This note concerns the cupin 2 conserved barrel domain-containing protein from Mycoplasmopsis and a nanobody modelled against it, with residues numbered sequentially along each chain.

Target sequence: MDKQISFLSTYNFTKFNFSNLKKGKEKFDLIYDSKNFYIQIIYSKKVNSSWMKNDTIENVFLLKGKAILEDENKNIIKMKKGDFLTIKEELKHKINWSSRKCIWIALHHK

Starting nanobody sequence, the first baseline: QVQLVESGGGLVQPGRSLRLSCAASGYFIGNLRVAWYRQAPGKQRELVASIYAEGVTEYADSVKGRFTISRDNGKNTVYLQMNSLKPEDTAVYYCNVLMGKYWGQGTQVTVSS

Folding the sequences together gives this model.
Amino acid sequence: MDKQISFLSTYNFTKFNFSNLKKGKEKFDLIYDSKNFYIQIIYSKKVNSSWMKNDTIENVFLLKGKAILEDENKNIIKMKKGDFLTIKEELKHKINWSSRKCIWIALHHK
Amino acid sequence: QVQLVESGGGLVQPGRSLRLSCAASGYFIGNLRVAWYRQAPGKQRELVASIYAEGVTEYADSVKGRFTISRDNGKNTVYLQMNSLKPEDTAVYYCNVLMGKYWGQGTQVTVSS
Repeated sequence: MDKQISFLSTYNFTKFNFSNLKKGKEKFDLIYDSKNFYIQIIYSKKVNSSWMKNDTIENVFLLKGKAILEDENKNIIKMKKGDFLTIKEELKHKINWSSRKCIWIALHHK
Repeated sequence: QVQLVESGGGLVQPGRSLRLSCAASGYFIGNLRVAWYRQAPGKQRELVASIYAEGVTEYADSVKGRFTISRDNGKNTVYLQMNSLKPEDTAVYYCNVLMGKYWGQGTQVTVSS
């Protein structure tokens, strides 16, 4: 067992090749998985999703691109690079549209 | 992309020890939850131990106090130290990462007098 404390390996979301992702699809990279929360990077390409809901709170930043989200109460949110959104547990929501190169970082409680 | 290789299994007498290794390639697993599962013949796969990114560990009641999960991030490897082995511990042991997405091929542990 290595007992030396050191920096962990880095992750760089700018190296993702969107040509490998099909239109309308997302790719999820889990980058941290703790007892109480996990962090993932999400790559989206022209997404129009079905309705979904989370079992726990999701905190999401849009790192690149643009997206339009809708919740079950017909609220529309236009997100751009730098925007942050908390999605409460059990709130039904969908992505109405995302740009061709859309990158999110999401923290999920649990 | 992630490849997991378990090793360290074998045939041992009751009361002896084994150390299993789960070596990962293709992705750094030091920030991920890694879990050991086991499957005995005719039974469902069951969780044995987990280690989370921050170092928190969890154990099945049947192995608590006898088994220790640990990790070596320099080798991208997770270990299961199995002490005071019992015939009931006989199984194929699997490591798993990314919420069940990636599994190794397993390593056989047989505890027999």

Every structure and every outcome below is computed, not measured: the predictions of binding come from a model's own scoring of the interface.

Trial 1 tested glutamate 54 to arginine, in CDR2. In the baseline, Glu54 lay against the target's Ser34, and its side chain hydrogen-bonded to the backbone of the target's Lys35. The substitution brought a large predicted loss, and the baseline was kept. The model no longer placed the two proteins together with any confidence, so no new contacts could be read for Arg54. A likely reason is charge: arginine put a positive group where a negative one had faced the target's lysine.

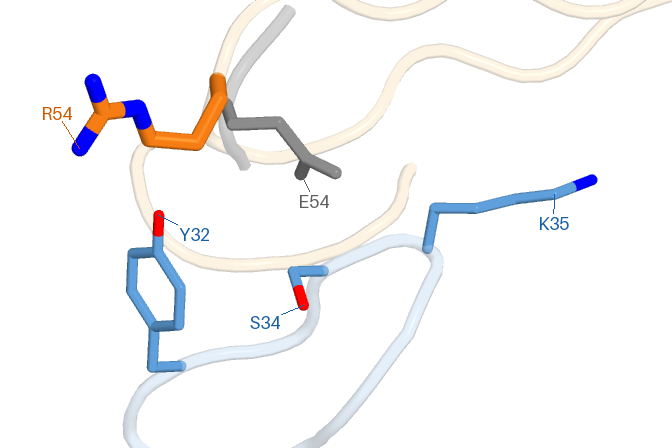
Close-up of glutamate 54 to arginine, laid onto the earlier design's pose, with the old side chain gray, the new one orange and the target's Tyr32, Ser34 and Lys35 blue. Dashes in these pictures mark polar contacts in a single prediction; some don't hold up in repeat predictions, and the text doesn't count them.

Trial 2 combined two substitutions, phenylalanine 28 to threonine in CDR1 and alanine 53 to asparagine in CDR2. Phe28 had packed against the target's Leu8 and Ser9. Ala53 had sat on the target's Tyr32, with a backbone-to-backbone hydrogen bond to Asp33. Predicted affinity fell sharply, and the baseline stood. Neither new residue had a reliable position in the model. The pair removed an aromatic ring and enlarged a small residue, and either change might be to blame; the trial cannot separate them.

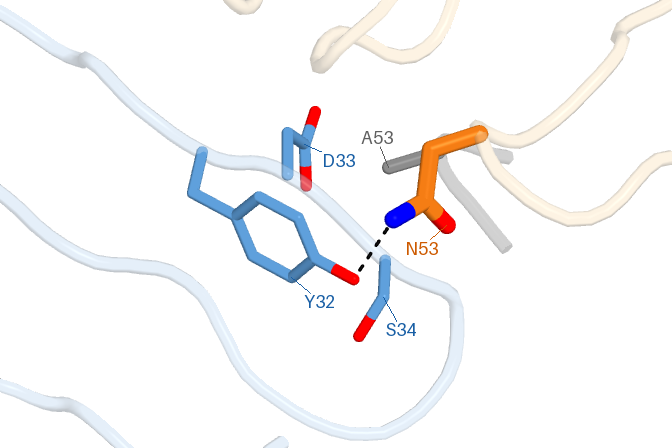
Close-up of alanine 53 to asparagine, with the target's Tyr32, Asp33 and Ser34.

Trial 3 changed tyrosine 52 to serine, in CDR2. Tyr52 had rested on the target's Ser34 and Lys35. By the model, the variant was much less likely to bind, and the baseline did not change. The predicted complex lost its definition, leaving no contacts to describe for Ser52. Serine is far smaller than tyrosine and has no ring, so the probable cost was the broad surface that had covered this part of the target.

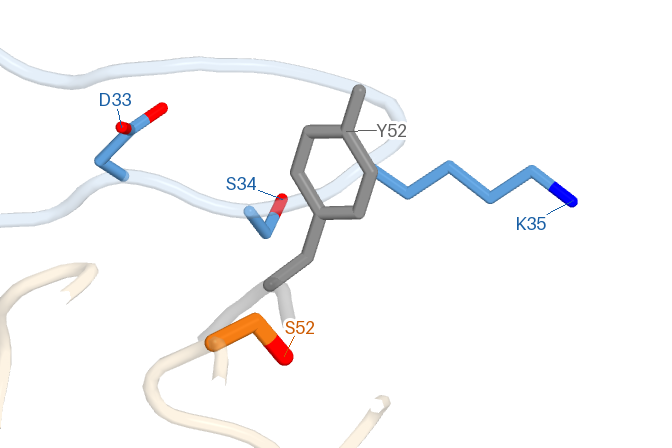
Close-up of tyrosine 52 to serine, with the target's Asp33, Ser34 and Lys35.

Trial 4 paired alanine 53 to asparagine with leucine 98 to serine, the latter in CDR3. Ala53 had its packing on the target's Tyr32 and its backbone hydrogen bond to Asp33, while Leu98 had packed on the target's Leu30. The result was another large predicted loss, and the pair was not carried forward. The model offered no trustworthy placement for either residue. Asparagine 53 had now appeared in two failing pairs, which made its extra bulk and polarity a suspect, though not an isolated cause.

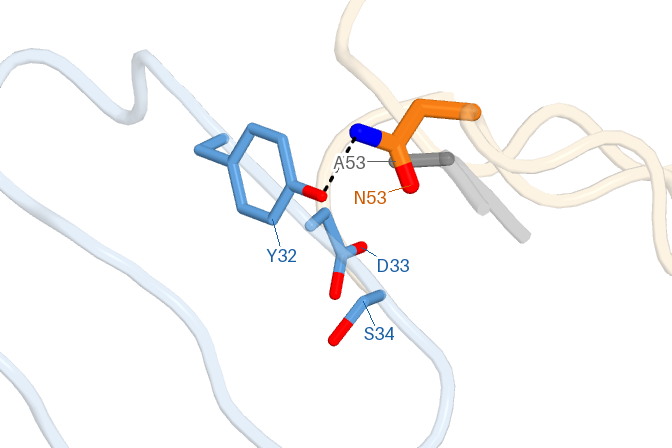
Close-up of alanine 53 to asparagine, with the target's Tyr32, Asp33 and Ser34.

Trial 5 returned to position 54 with glutamate 54 to asparagine. The residue being replaced still packed on the target's Ser34 and hydrogen-bonded through its side chain to the backbone of Lys35. Predicted affinity dropped by a wide margin, and the baseline remained. Once again the modelled complex was too uncertain to show what the new side chain touched. Asparagine is polar but shorter than glutamate and uncharged, so the loss of negative charge beside the target's lysine probably mattered, as it may have with arginine.

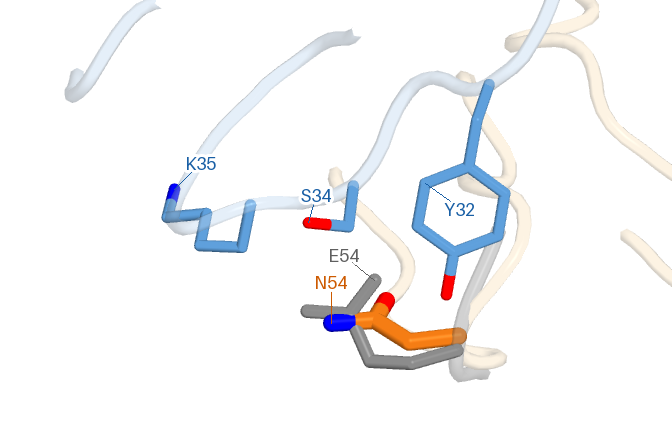
Close-up of glutamate 54 to asparagine, with the target's Tyr32, Ser34 and Lys35.

Trial 6 replaced tyrosine 27 with threonine, in CDR1. The tyrosine's side chain had hydrogen-bonded to the backbone of the target's Leu30. The model saw essentially no difference in binding, and the baseline was left as it was. Thr27 made no consistent contact with the target. The hydrogen bond from Tyr27 therefore seems to have contributed little to the prediction, perhaps because this position is marginal to the interface.

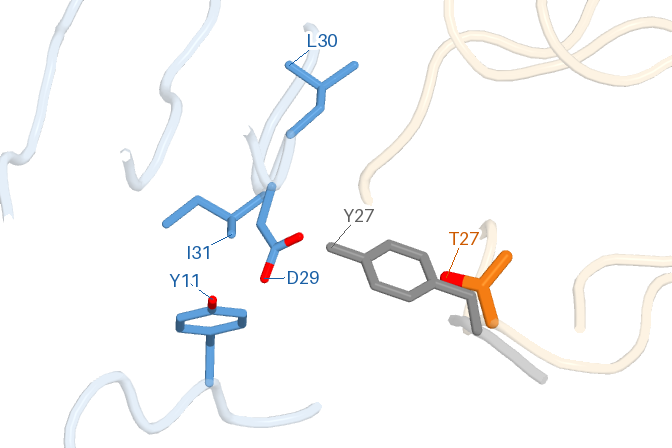
Close-up of tyrosine 27 to threonine, with the target's Tyr11, Asp29, Leu30 and Ile31.

Trial 7 changed leucine 98 to glycine, in CDR3. Leu98 had packed on the target's Leu30, a greasy side chain against another. The substitution gave a predicted gain, and Gly98 was carried forward in a new baseline. With no side chain, the glycine had only the faintest contact with Leu30. The contacts do not explain the improvement, since one was largely given up; what they do suggest is that the leucine was not needed there.

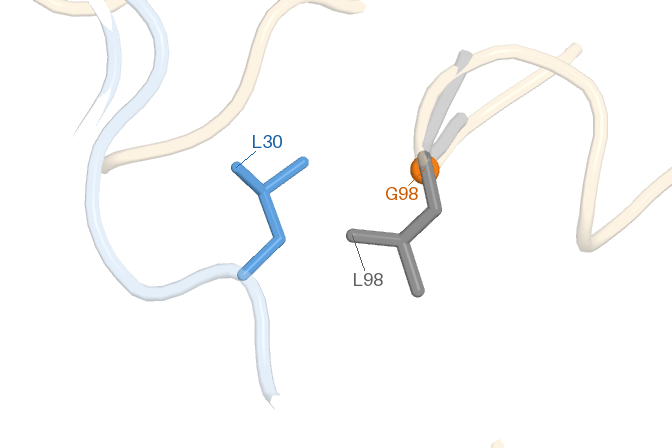
Close-up of leucine 98 to glycine, with the target's Leu30.

Trial 8, on the Gly98 baseline, tested tyrosine 52 to glutamine. Tyr52 was still packed on the target's Ser34 and Lys35. The variant was far less likely to bind, by the model, and was set aside. No dependable arrangement of the complex emerged, so Gln52 had no contacts to report. Glutamine is longer than serine but equally lacks a ring, which points to the aromatic surface, rather than length alone, as the useful feature.

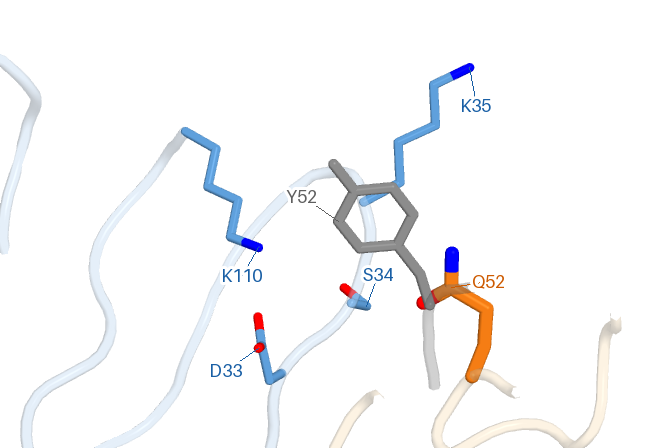
Close-up of tyrosine 52 to glutamine, with the target's Asp33, Ser34, Lys35 and Lys110.

Trial 9 joined asparagine 31 to arginine, in CDR1, with methionine 99 to leucine, in CDR3. Asn31 had packed on the target's Tyr32 and shared a backbone-to-backbone hydrogen bond with Asp33; Met99 had packed on the target's Leu30 and Tyr38. Predicted affinity rose, and both substitutions entered the baseline. Arg31 kept the earlier contacts, added packing on the target's Leu8 and Ile31, and made side-chain hydrogen bonds to the backbone of Ser9 and Ile31. Leu99 touched the same two residues as the methionine. Elsewhere, the binder's Arg33 gained a backbone hydrogen bond with the target's Asp33, and Asn73 lost its packing on Leu8. The longer, hydrogen-bonding arginine is a plausible source of the gain, but the trial did not isolate it.

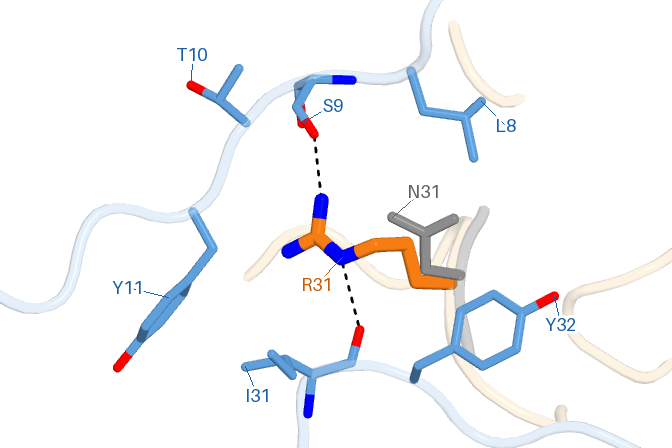
Close-up of asparagine 31 to arginine, with the target's Leu8, Ser9, Thr10, Tyr11, Ile31 and Tyr32.

Trial 10 put histidine at two positions, replacing tyrosine 27 and tyrosine 52. Tyr27 had hydrogen-bonded to the backbone of the target's Leu30, and Tyr52 had covered Ser34 and Lys35. The pair produced a predicted loss, and the baseline held. His27 only grazed Leu30, whereas His52 still packed on Ser34 and Lys35. The binder's Val56 gained packing on Lys35, while Arg33 lost its backbone hydrogen bond with Asp33. Histidine's smaller ring may cover the target less well than tyrosine's, but the loss cannot be assigned to one position.

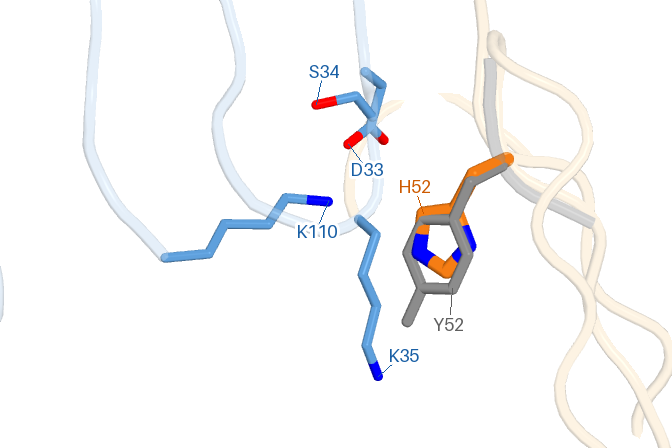
Close-up of tyrosine 52 to histidine, with the target's Asp33, Ser34, Lys35 and Lys110.

Trial 11 made two CDR1 substitutions, phenylalanine 28 to methionine and leucine 32 to phenylalanine. In this baseline Phe28 packed on the target's Leu8, and Leu32 on Leu30. The predicted loss was large, and neither change was kept. Met28 moved to Ser9, and Phe32 touched Ile31 as well as Leu30. Arg31 gained a side-chain hydrogen bond to the backbone of the target's Thr10, but Tyr27 lost its bond to Leu30 and Leu99 its packing on Tyr38. The larger ring at position 32 may have disturbed its neighbours, though the methionine could equally have contributed.

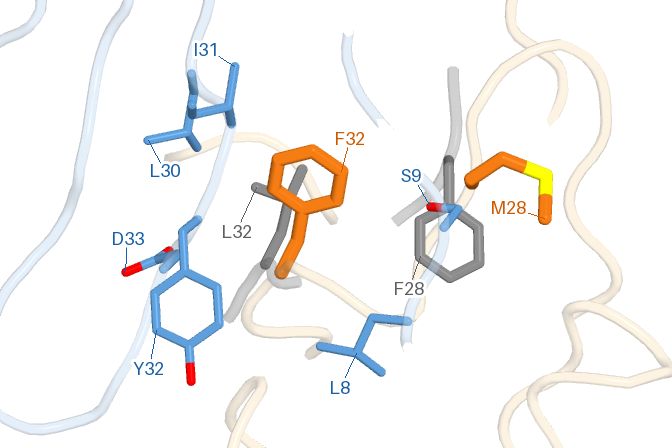
Close-up of leucine 32 to phenylalanine and phenylalanine 28 to methionine, with the target's Leu8, Ser9, Leu30, Ile31, Tyr32 and Asp33.

Trial 12 repeated tyrosine 52 to serine, now on the baseline carrying Arg31, Gly98 and Leu99. The tyrosine's contacts were again the target's Ser34 and Lys35. The model predicted weaker binding, though the drop was smaller than when the same change was made to the starting design. This time the complex stayed defined, with Ser52 packed on Ser34 but no longer on Lys35. The small side chain probably could not reach across both residues. The baseline was unchanged.

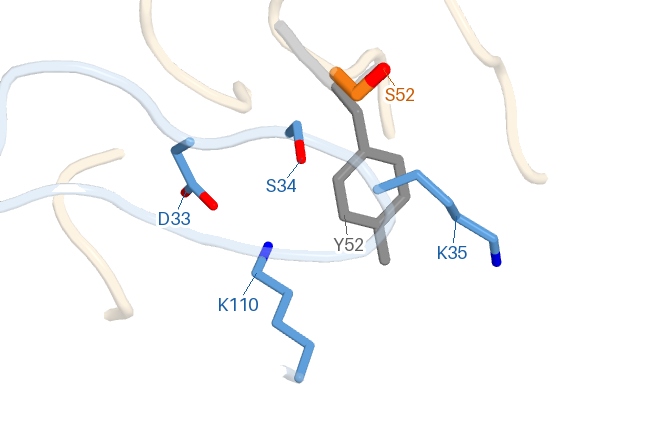
Close-up of tyrosine 52 to serine, with the target's Asp33, Ser34, Lys35 and Lys110.

Trial 13 tested alanine 53 to threonine on its own. Ala53 packed on the target's Tyr32 and held its backbone-to-backbone hydrogen bond with Asp33. A steep fall in predicted affinity followed, and alanine was retained. Thr53 still packed on Tyr32, but its side chain now hydrogen-bonded to the backbone of Asp33 in place of the backbone-to-backbone bond. Threonine's added bulk is the likeliest problem, and this single change shows that position 53 is sensitive by itself.

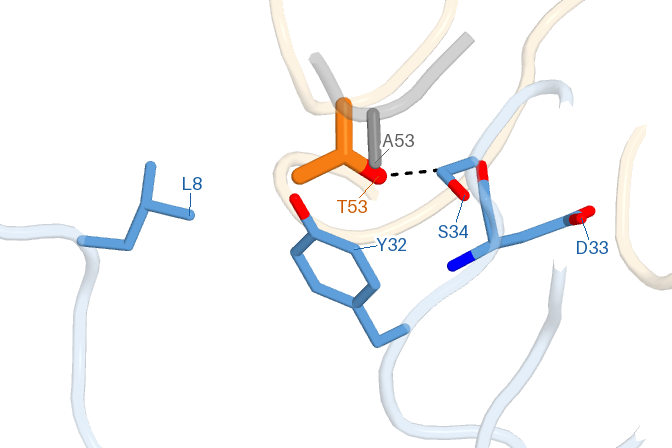
Close-up of alanine 53 to threonine, with the target's Leu8, Tyr32, Asp33 and Ser34.

Trial 14 combined arginine 31 to methionine with tyrosine 52 to arginine. Arg31 had packed on the target's Leu8, Ile31 and Tyr32, with side-chain hydrogen bonds to the backbone of Ser9 and Ile31 and a backbone one to Asp33. Tyr52 had packed on Ser34 and Lys35. Predicted binding was much weaker, and the baseline stood. The model lost confidence in the complex, so neither new side chain could be located. Methionine cannot replace arginine's side-chain hydrogen bonds, and a positive charge at position 52 would sit near the target's Lys35; either could have done the harm.

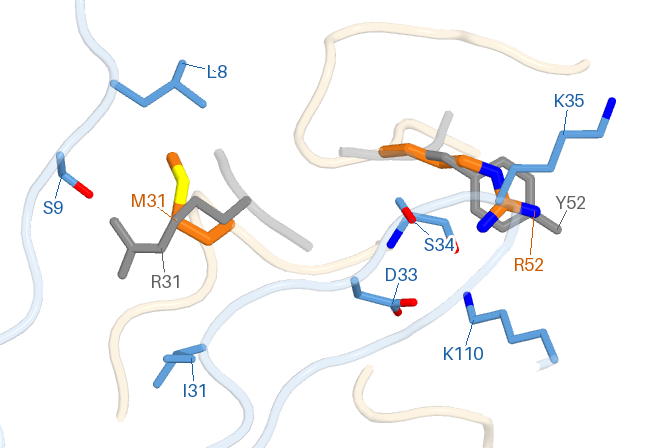
Close-up of arginine 31 to methionine and tyrosine 52 to arginine, with the target's Leu8, Ser9, Ile31, Asp33, Ser34, Lys35 and Lys110.

Trial 15 changed phenylalanine 28 to tyrosine, which adds a hydroxyl group to the same ring. Phe28 had packed on the target's Leu8. The predicted outcome was level with the baseline, which was kept. Tyr28 packed on Leu8 and also on Ser9. With the aromatic ring preserved, the extra polar group seems to have been tolerated without adding anything the model valued.

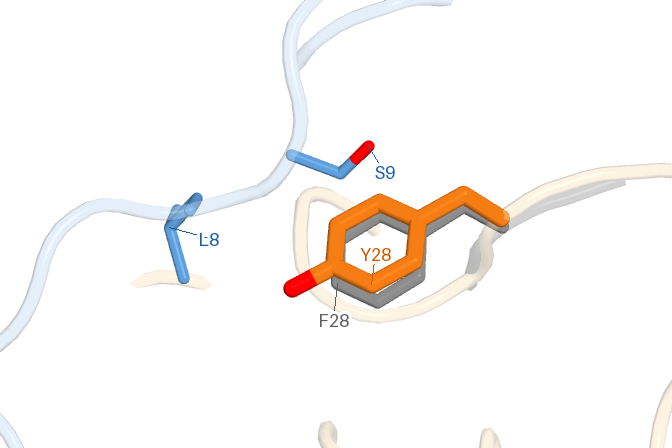
Close-up of phenylalanine 28 to tyrosine, with the target's Leu8 and Ser9.

Trial 16 paired arginine 31 to asparagine, a return to the starting residue, with glutamate 54 to aspartate. Arg31 had its wide set of contacts from Leu8 to Asp33 of the target; Glu54 packed on Ser34 and hydrogen-bonded to the backbone of Lys35. The model judged the pair much less likely to bind, and the baseline remained. Asn31 kept only Tyr32 and the backbone bond to Asp33. Asp54 still touched Ser34 but lost the hydrogen bond to Lys35. Val56 gained packing on Lys35, and Arg33 lost its backbone bond with Asp33. Both new side chains are shorter, which probably explains the missing contacts, but their shares of the loss are unknown.

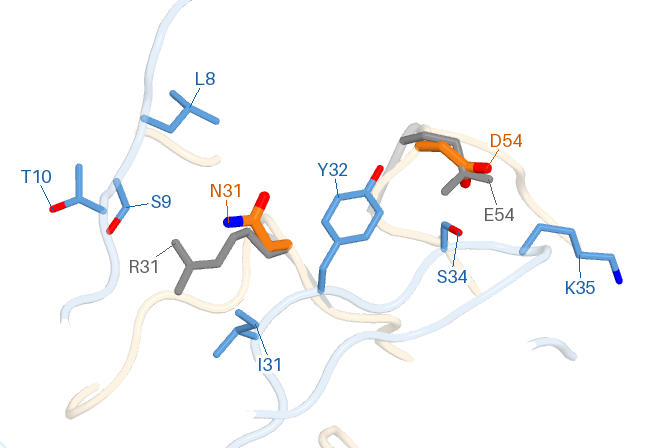
Close-up of arginine 31 to asparagine and glutamate 54 to aspartate, with the target's Leu8, Ser9, Thr10, Ile31, Tyr32, Ser34 and Lys35.

The best design by prediction was therefore the baseline set in trial 9, which differs from the start by Arg31, Gly98 and Leu99. The model's confidence in its interface is moderate.

Final nanobody sequence: QVQLVESGGGLVQPGRSLRLSCAASGYFIGRLRVAWYRQAPGKQRELVASIYAEGVTEYADSVKGRFTISRDNGKNTVYLQMNSLKPEDTAVYYCNVGLGKYWGQGTQVTVSS

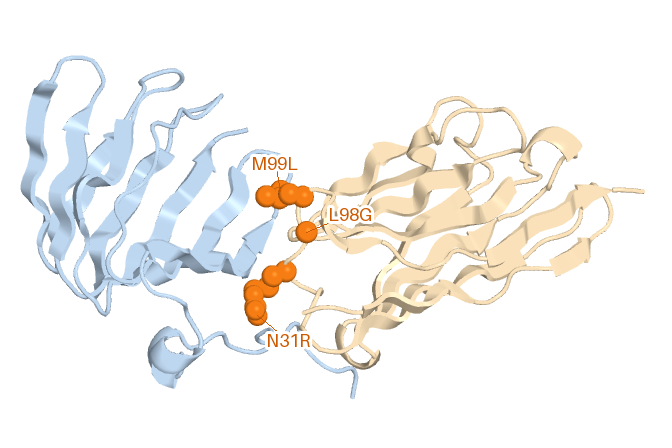
The whole final complex, with the target pale blue, the binder pale orange and the side chains that differ from the start shown as orange spheres.

Taken together, the predictions favor a binder that lies along the target's stretch from Leu30 to Lys35 and also reaches Leu8 and Ser9. Position 52 wants a tyrosine: serine and glutamine each lost ground alone, and histidine and arginine did so in pairs. Position 53 wants a small residue; threonine failed alone, and asparagine in two pairs. Position 54 wants glutamate, since arginine and asparagine failed singly, and the shorter aspartate failed alongside another change. Glu58, modelled in a salt bridge with the target's Lys35, was never varied, but it fits the same preference for negative charge near that lysine.

At position 31 a long side chain able to hydrogen-bond looks favorable, though arginine was never tested alone. Position 28 accepts phenylalanine or tyrosine, while its non-aromatic replacements appeared only in failing pairs. Position 27 is permissive, at least toward threonine. In CDR3, glycine at 98 was favored over leucine for reasons the contacts do not show, and leucine at 99 keeps a greasy contact with the target's Leu30 and Tyr38. The predictions advise against added positive charge near Lys35, added bulk at position 53, and loss of the aromatic ring at position 52.